Engineer: The target is a DUF4176 domain-containing protein from Bacillales: MNEQFQSRSIDKGNDLLPIGTVLKIDGVEPFIMIYGRKQNQVDGDGKMWDYVGCPYPQGHLSTNTNLFFQHEDIAEVVFKGFETEGELAFRKELDRLLATKDV

The starting binder is a nanobody, numbered sequentially rather than by an antibody scheme: DVQLVESGGGLVQAGGSLRLSCAASGFTFSDYWMYWGRQAPGKGREWVSGIMSNGLVTAYASSVKGRFTISRDNAKNTLYLQMNNLKPEDTALYYCARSISPGPRGEGIDYWGQGTQVTVSS

Where do they meet?

Analyst: All structures and binding changes here are computational predictions, not measurements. The binder's CDR2 lies against target Pro30, Ile32, Pro55 and the stretch from Asn64 to Leu67, which CDR1 also touches. CDR3 reaches target Gln41, Lys47, Trp49 and Phe68. Each trial is built on and compared with the best design so far, the reference.

Engineer: What do A59T and P102L do together?

Analyst: They are expected to reduce affinity. Binder Ala59 rests on target Val28, while binder Pro102 fits against target Asn66 and Phe68. The variant has no reliable pose, so the cause is unclear.

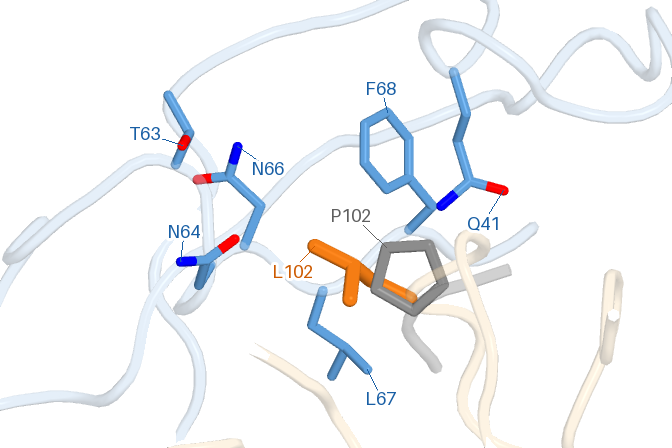
P102L is shown near target Gln41, Asn66 and Phe68, with the old side chain gray, the new one orange and target residues blue. In every panel, a dashed line is a polar contact in that particular model; only those that persist from model to model count as bonds in the text.

Engineer: What about N54Q in CDR2?

Analyst: Expected affinity is about the same, so the reference stays. Binder Asn54 grazes target Thr65. The longer glutamine reaches target Asn64, but binder Met52 loses contact with target Asn66, perhaps offsetting that gain.

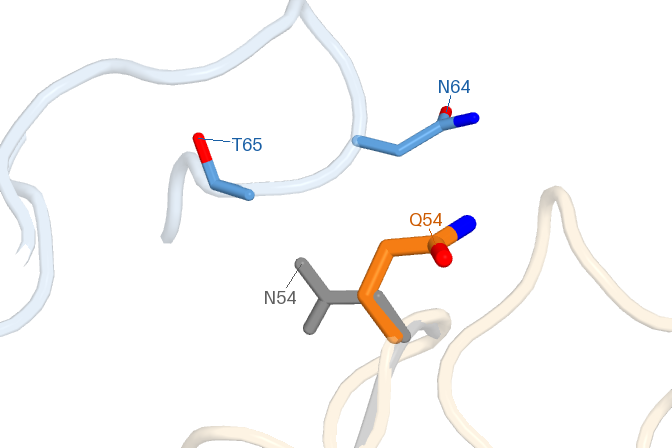
N54Q is shown beside target Asn64 and Thr65.

Engineer: And M52T with G103W?

Analyst: This pair is expected to reduce affinity sharply. Binder Met52 spans target Pro55, Thr65, Asn66 and Leu67, while binder Gly103 skims target Leu67 and Phe68. Threonine may be too short or tryptophan too bulky, but no dependable pose settles it.

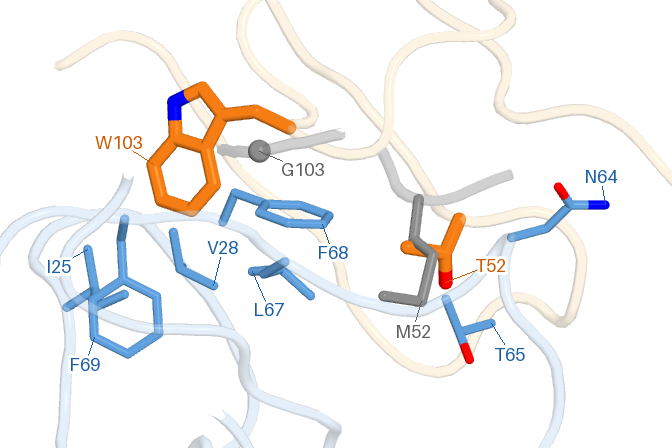
M52T and G103W appear with target Thr65, Leu67 and Phe68.

Engineer: How does S101V in CDR3 fare?

Analyst: It is expected to enhance affinity and becomes the reference. Binder Ser101 hydrogen-bonds to target Gln41, whereas valine lies against target Trp49. Covering that aromatic surface with a nonpolar group may be worth more than a hydrogen bond that competes with water.

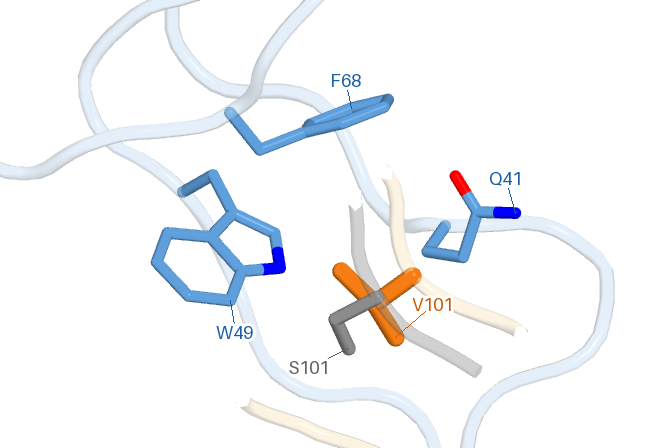
S101V is shown with target Gln41, Trp49 and Phe68.

Engineer: What comes of L56I and G103N?

Analyst: Together they are expected to enhance affinity, and both carry forward. Binder Ile56 keeps leucine's contacts with target Pro55 and Gln58. Binder Asn103 adds a side chain against target Trp49, although the backbone of binder Ile100 loses its hydrogen bond to target Gln41. The added packing may help, but the trial isolates neither substitution.

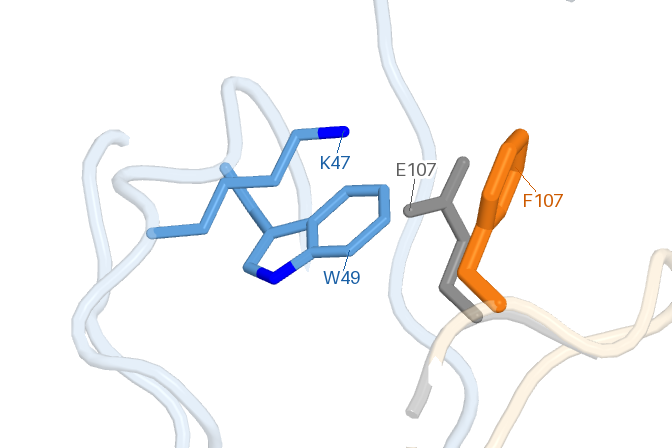
E107F is shown with target Lys47 and Trp49.

Engineer: That E107F substitution belongs with D31I, in the trial just before L56I and G103N. How does it compare with the reference carrying only S101V?

Analyst: D31I with E107F is expected to reduce affinity greatly, and neither is kept. Binder Asp31's hydrogen bond to target Asn64 gives way to simple packing. Binder Phe107 still touches target Trp49 but cannot form glutamate's salt bridge with target Lys47. Either polar loss could contribute.

Engineer: So what does the reference hold after both trials?

Analyst: It holds S101V, G103N and L56I.

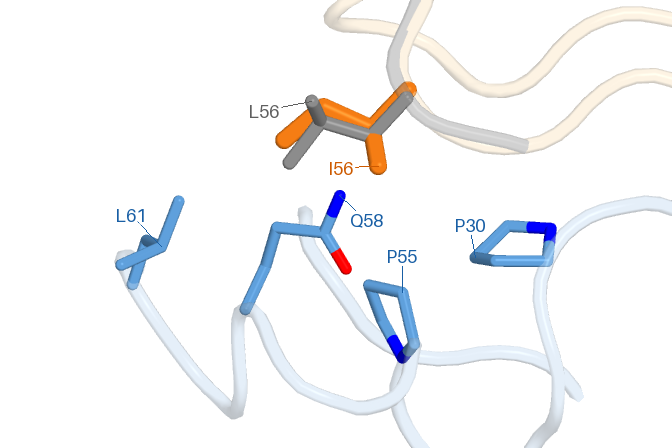
L56I is shown among target Pro30, Pro55, Gln58 and Leu61.

Engineer: What happens with T58K and E107G?

Analyst: These are expected to reduce affinity. Binder position 58 keeps its backbone hydrogen bond with target Glu29. Glycine at binder position 107 gives up both the salt bridge to target Lys47 and contact with target Trp49, making it the likelier, though unproven, cause.

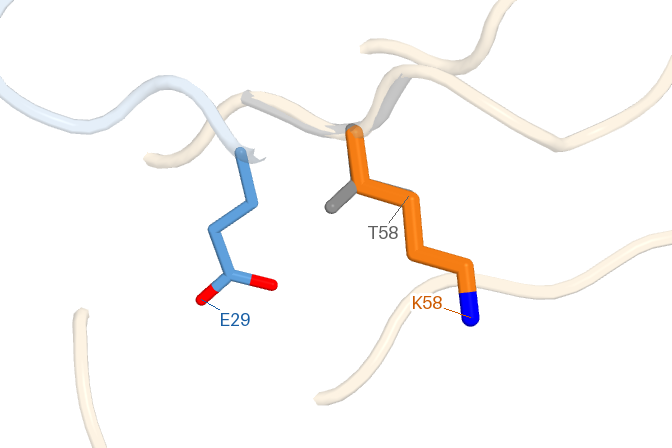
T58K appears beside target Glu29.

Engineer: And S53T plus V57K?

Analyst: They are expected to reduce affinity steeply. Binder Ser53 hydrogen-bonds to the backbone of target Asn64, and binder Val57 nestles among target Pro30, Ile32 and Pro55. Burying a charge in that nonpolar patch could be costly, but the variant cannot be placed confidently, and threonine may also contribute.

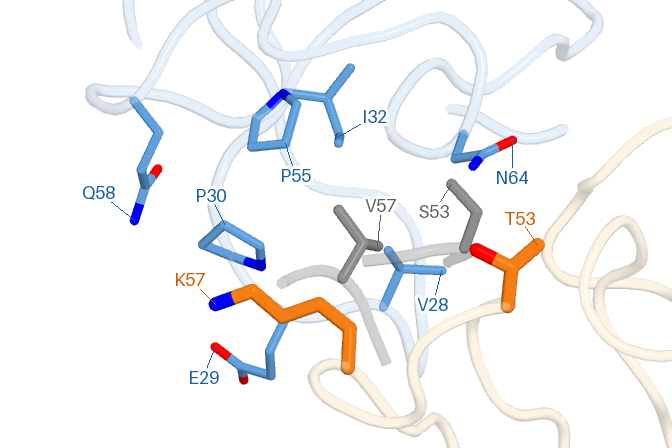
V57K and S53T are shown with target Pro30, Ile32, Pro55 and Asn64.

Engineer: What does W33Q do in CDR1?

Analyst: On its own, it is expected to reduce affinity greatly. Binder Trp33 leans on target Leu67, while glutamine finds no lasting partner. Binder Pro104 also shifts from target Val28 toward Ile25 and Phe69. The large ring probably supplies nonpolar surface that glutamine cannot replace.

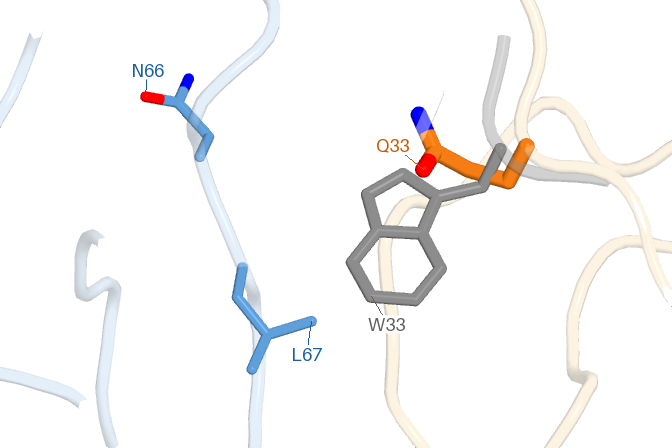
W33Q is shown near target Asn66 and Leu67.

Engineer: How about I56E with N103V?

Analyst: The combination is expected to reduce affinity. Binder Glu56 keeps target Gln58 but loses Pro55, whose nonpolar ring probably suits isoleucine better. Binder Val103 still meets target Trp49, yet other CDR3 contacts disappear, including binder Arg105's hydrogen bond to the backbone of target Asp26. Either substitution may matter.

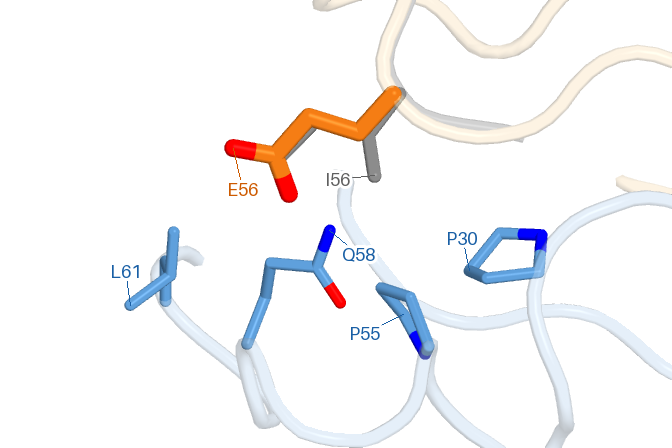
I56E appears with target Pro55 and Gln58.

Engineer: And S30R?

Analyst: It is expected to leave affinity essentially unchanged and is not kept. Binder Ser30 only brushes target Asn64, and arginine makes no stable contact, suggesting a peripheral position.

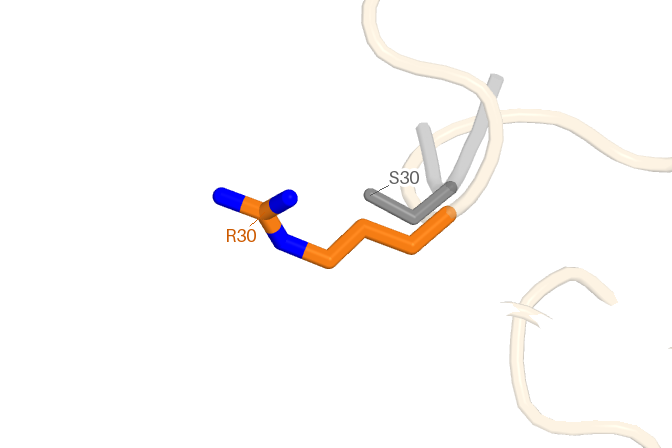
S30R is shown with no target residue close enough to draw.

Engineer: What about D31E?

Analyst: Predicted affinity holds about level, and the reference stands. Glutamate keeps the charge but loses binder Asp31's hydrogen bond to target Asn64, so that bond seems dispensable. This hints that E107F matters more in its pairing with D31I, though isoleucine could carry its own cost.

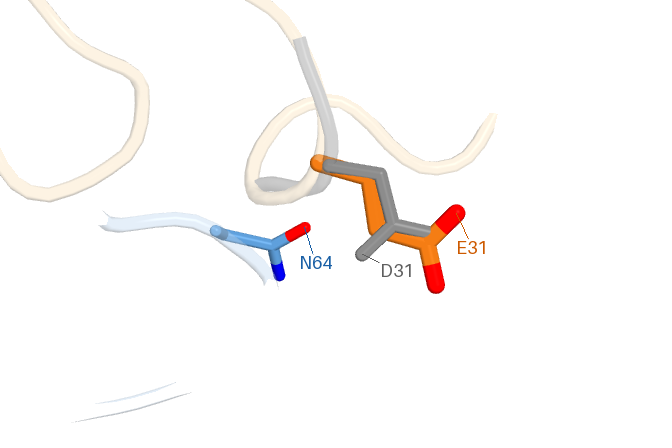
D31E is shown beside target Asn64.

Engineer: What follows from M52L and V101Q?

Analyst: They are expected to reduce affinity severely. In the reference, binder Met52 touches target Thr65 and Asn66, and binder Val101 sits among target Gln41, Trp49 and Phe68. Branched leucine or polar glutamine might fit poorly, but the new pose is too uncertain to tell.

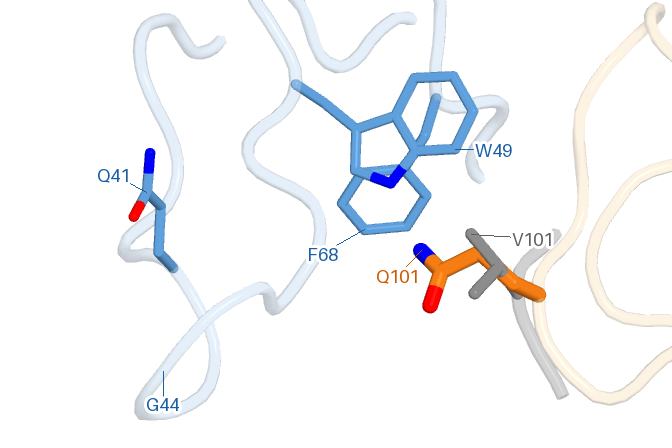
V101Q appears among target Gln41, Trp49 and Phe68.

Engineer: How does P102V fare?

Analyst: Valine is expected to reduce affinity. It keeps proline's backbone hydrogen bond with target Phe68 and adds another to target Gln41, but loses contact with target Asn66. Neighboring binder Val101 also comes away from target Gln41 and Phe68. The lost packing may outweigh the new bonding.

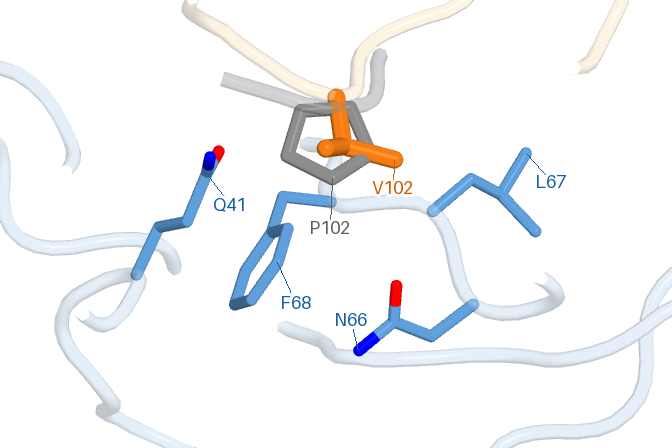
P102V is shown with target Gln41, Asn66 and Phe68.

Engineer: And N54S with I56V?

Analyst: This trial is expected to reduce affinity. Binder position 54 remains marginal, and binder Val56 still touches target Pro55 and Gln58. Valine offers less nonpolar surface than isoleucine, but the contacts do not clearly explain the result.

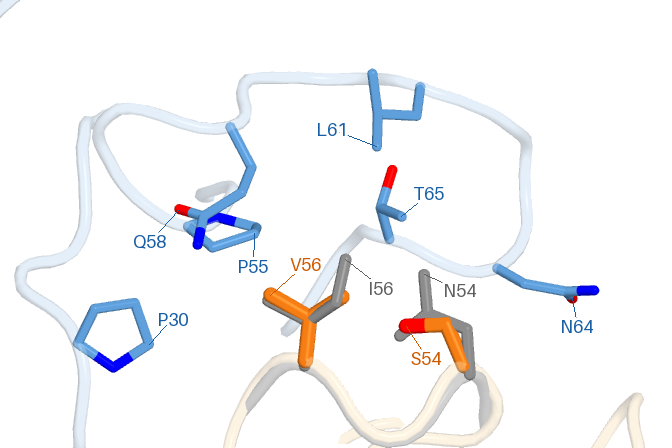
I56V and N54S appear with target Pro55, Gln58, Asn64 and Thr65.

Engineer: What does P102N do?

Analyst: Asparagine is expected to enhance affinity and joins the reference. It hydrogen-bonds to target Asn66, which proline only rests against, and preserves the backbone pairing with target Phe68. The backbones of binder Ile100 and Asn102 also gain bonds to target Gln41. Since P102V gains those too, the amide's bond to Asn66 is the likelier advantage.

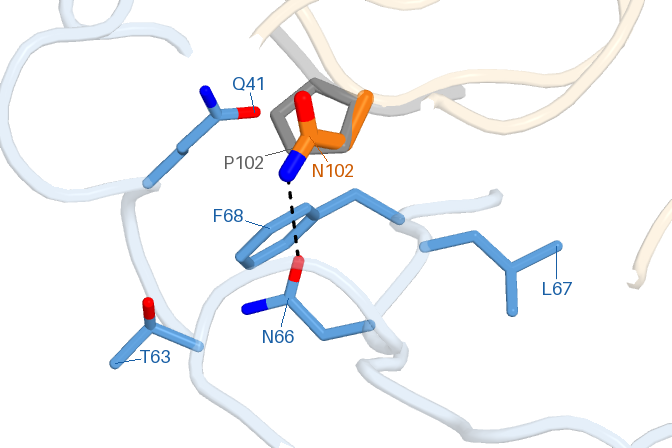
P102N is shown near target Gln41, Asn66 and Phe68.

Engineer: What about N102L?

Analyst: That substitution is expected to reduce affinity sharply. Leucine retains the packing and backbone bonds with target Gln41 and Phe68 but loses the hydrogen bond to target Asn66. As the side chains are similar in shape, this points to the polar group.

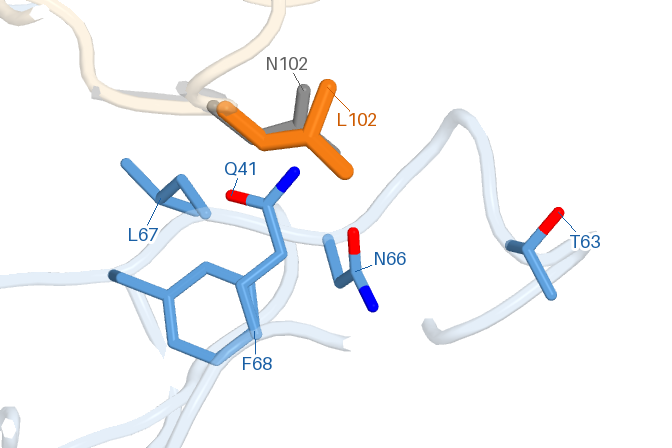
N102L appears beside target Gln41, Asn66 and Phe68.

Engineer: And N102Y?

Analyst: Tyrosine is expected to reduce affinity, so binder Asn102 stays. Again the contacts with target Gln41 and Phe68 survive while the Asn66 bond goes, suggesting that a polar group needs suitable reach. The contacts do not explain why tyrosine costs less than leucine.

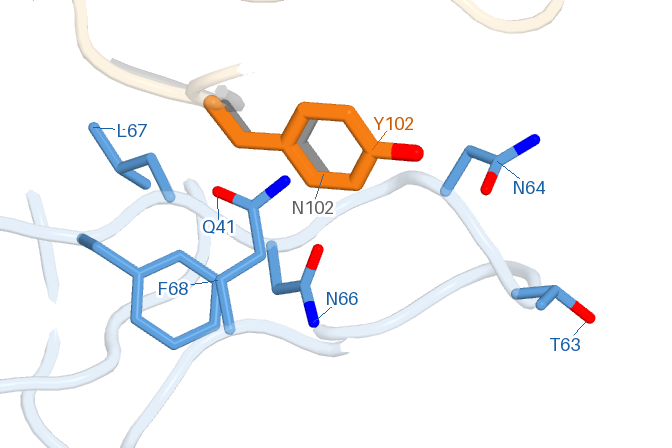
N102Y is shown with target Gln41, Asn66 and Phe68.

Engineer: Which design is best overall?

Analyst: The one carrying L56I, S101V, P102N and G103N, which together are expected to enhance affinity greatly over the start, with a confidently modelled interface: DVQLVESGGGLVQAGGSLRLSCAASGFTFSDYWMYWGRQAPGKGREWVSGIMSNGIVTAYASSVKGRFTISRDNAKNTLYLQMNNLKPEDTALYYCARSIVNNPRGEGIDYWGQGTQVTVSS

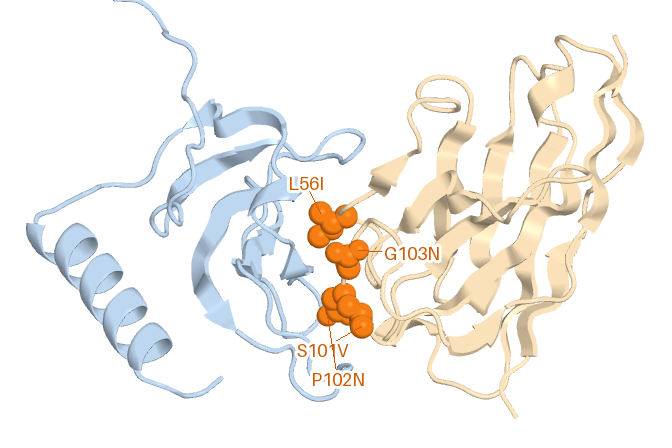
The final complex is shown with the target pale blue, the binder pale orange and the changed side chains as orange spheres.

Engineer: So what does this target want from a binder?

Analyst: In CDR3, the predictions favor a compact nonpolar Val101 against target Trp49, a short polar Asn102 bonding to target Asn66, and an acidic Glu107 paired with target Lys47. Binder Asn103 also meets Trp49, though its benefit cannot be separated from that of binder Ile56.

Elsewhere they favor aromatic binder Trp33 on target Leu67, branched nonpolar binder Ile56 and Val57 around target Pro55, and flexible binder Met52 by target Thr65, although those CDR2 preferences rest on paired substitutions. Binder Thr58 and Tyr60 make backbone bonds to target Glu29 and Gly27, while binder positions 30, 31 and 54 tolerate the single substitutions tried.

The predictions argue against charges at binder positions 56 and 57, losing the ring at 33 or the acid at 107, and valine, leucine or tyrosine at 102.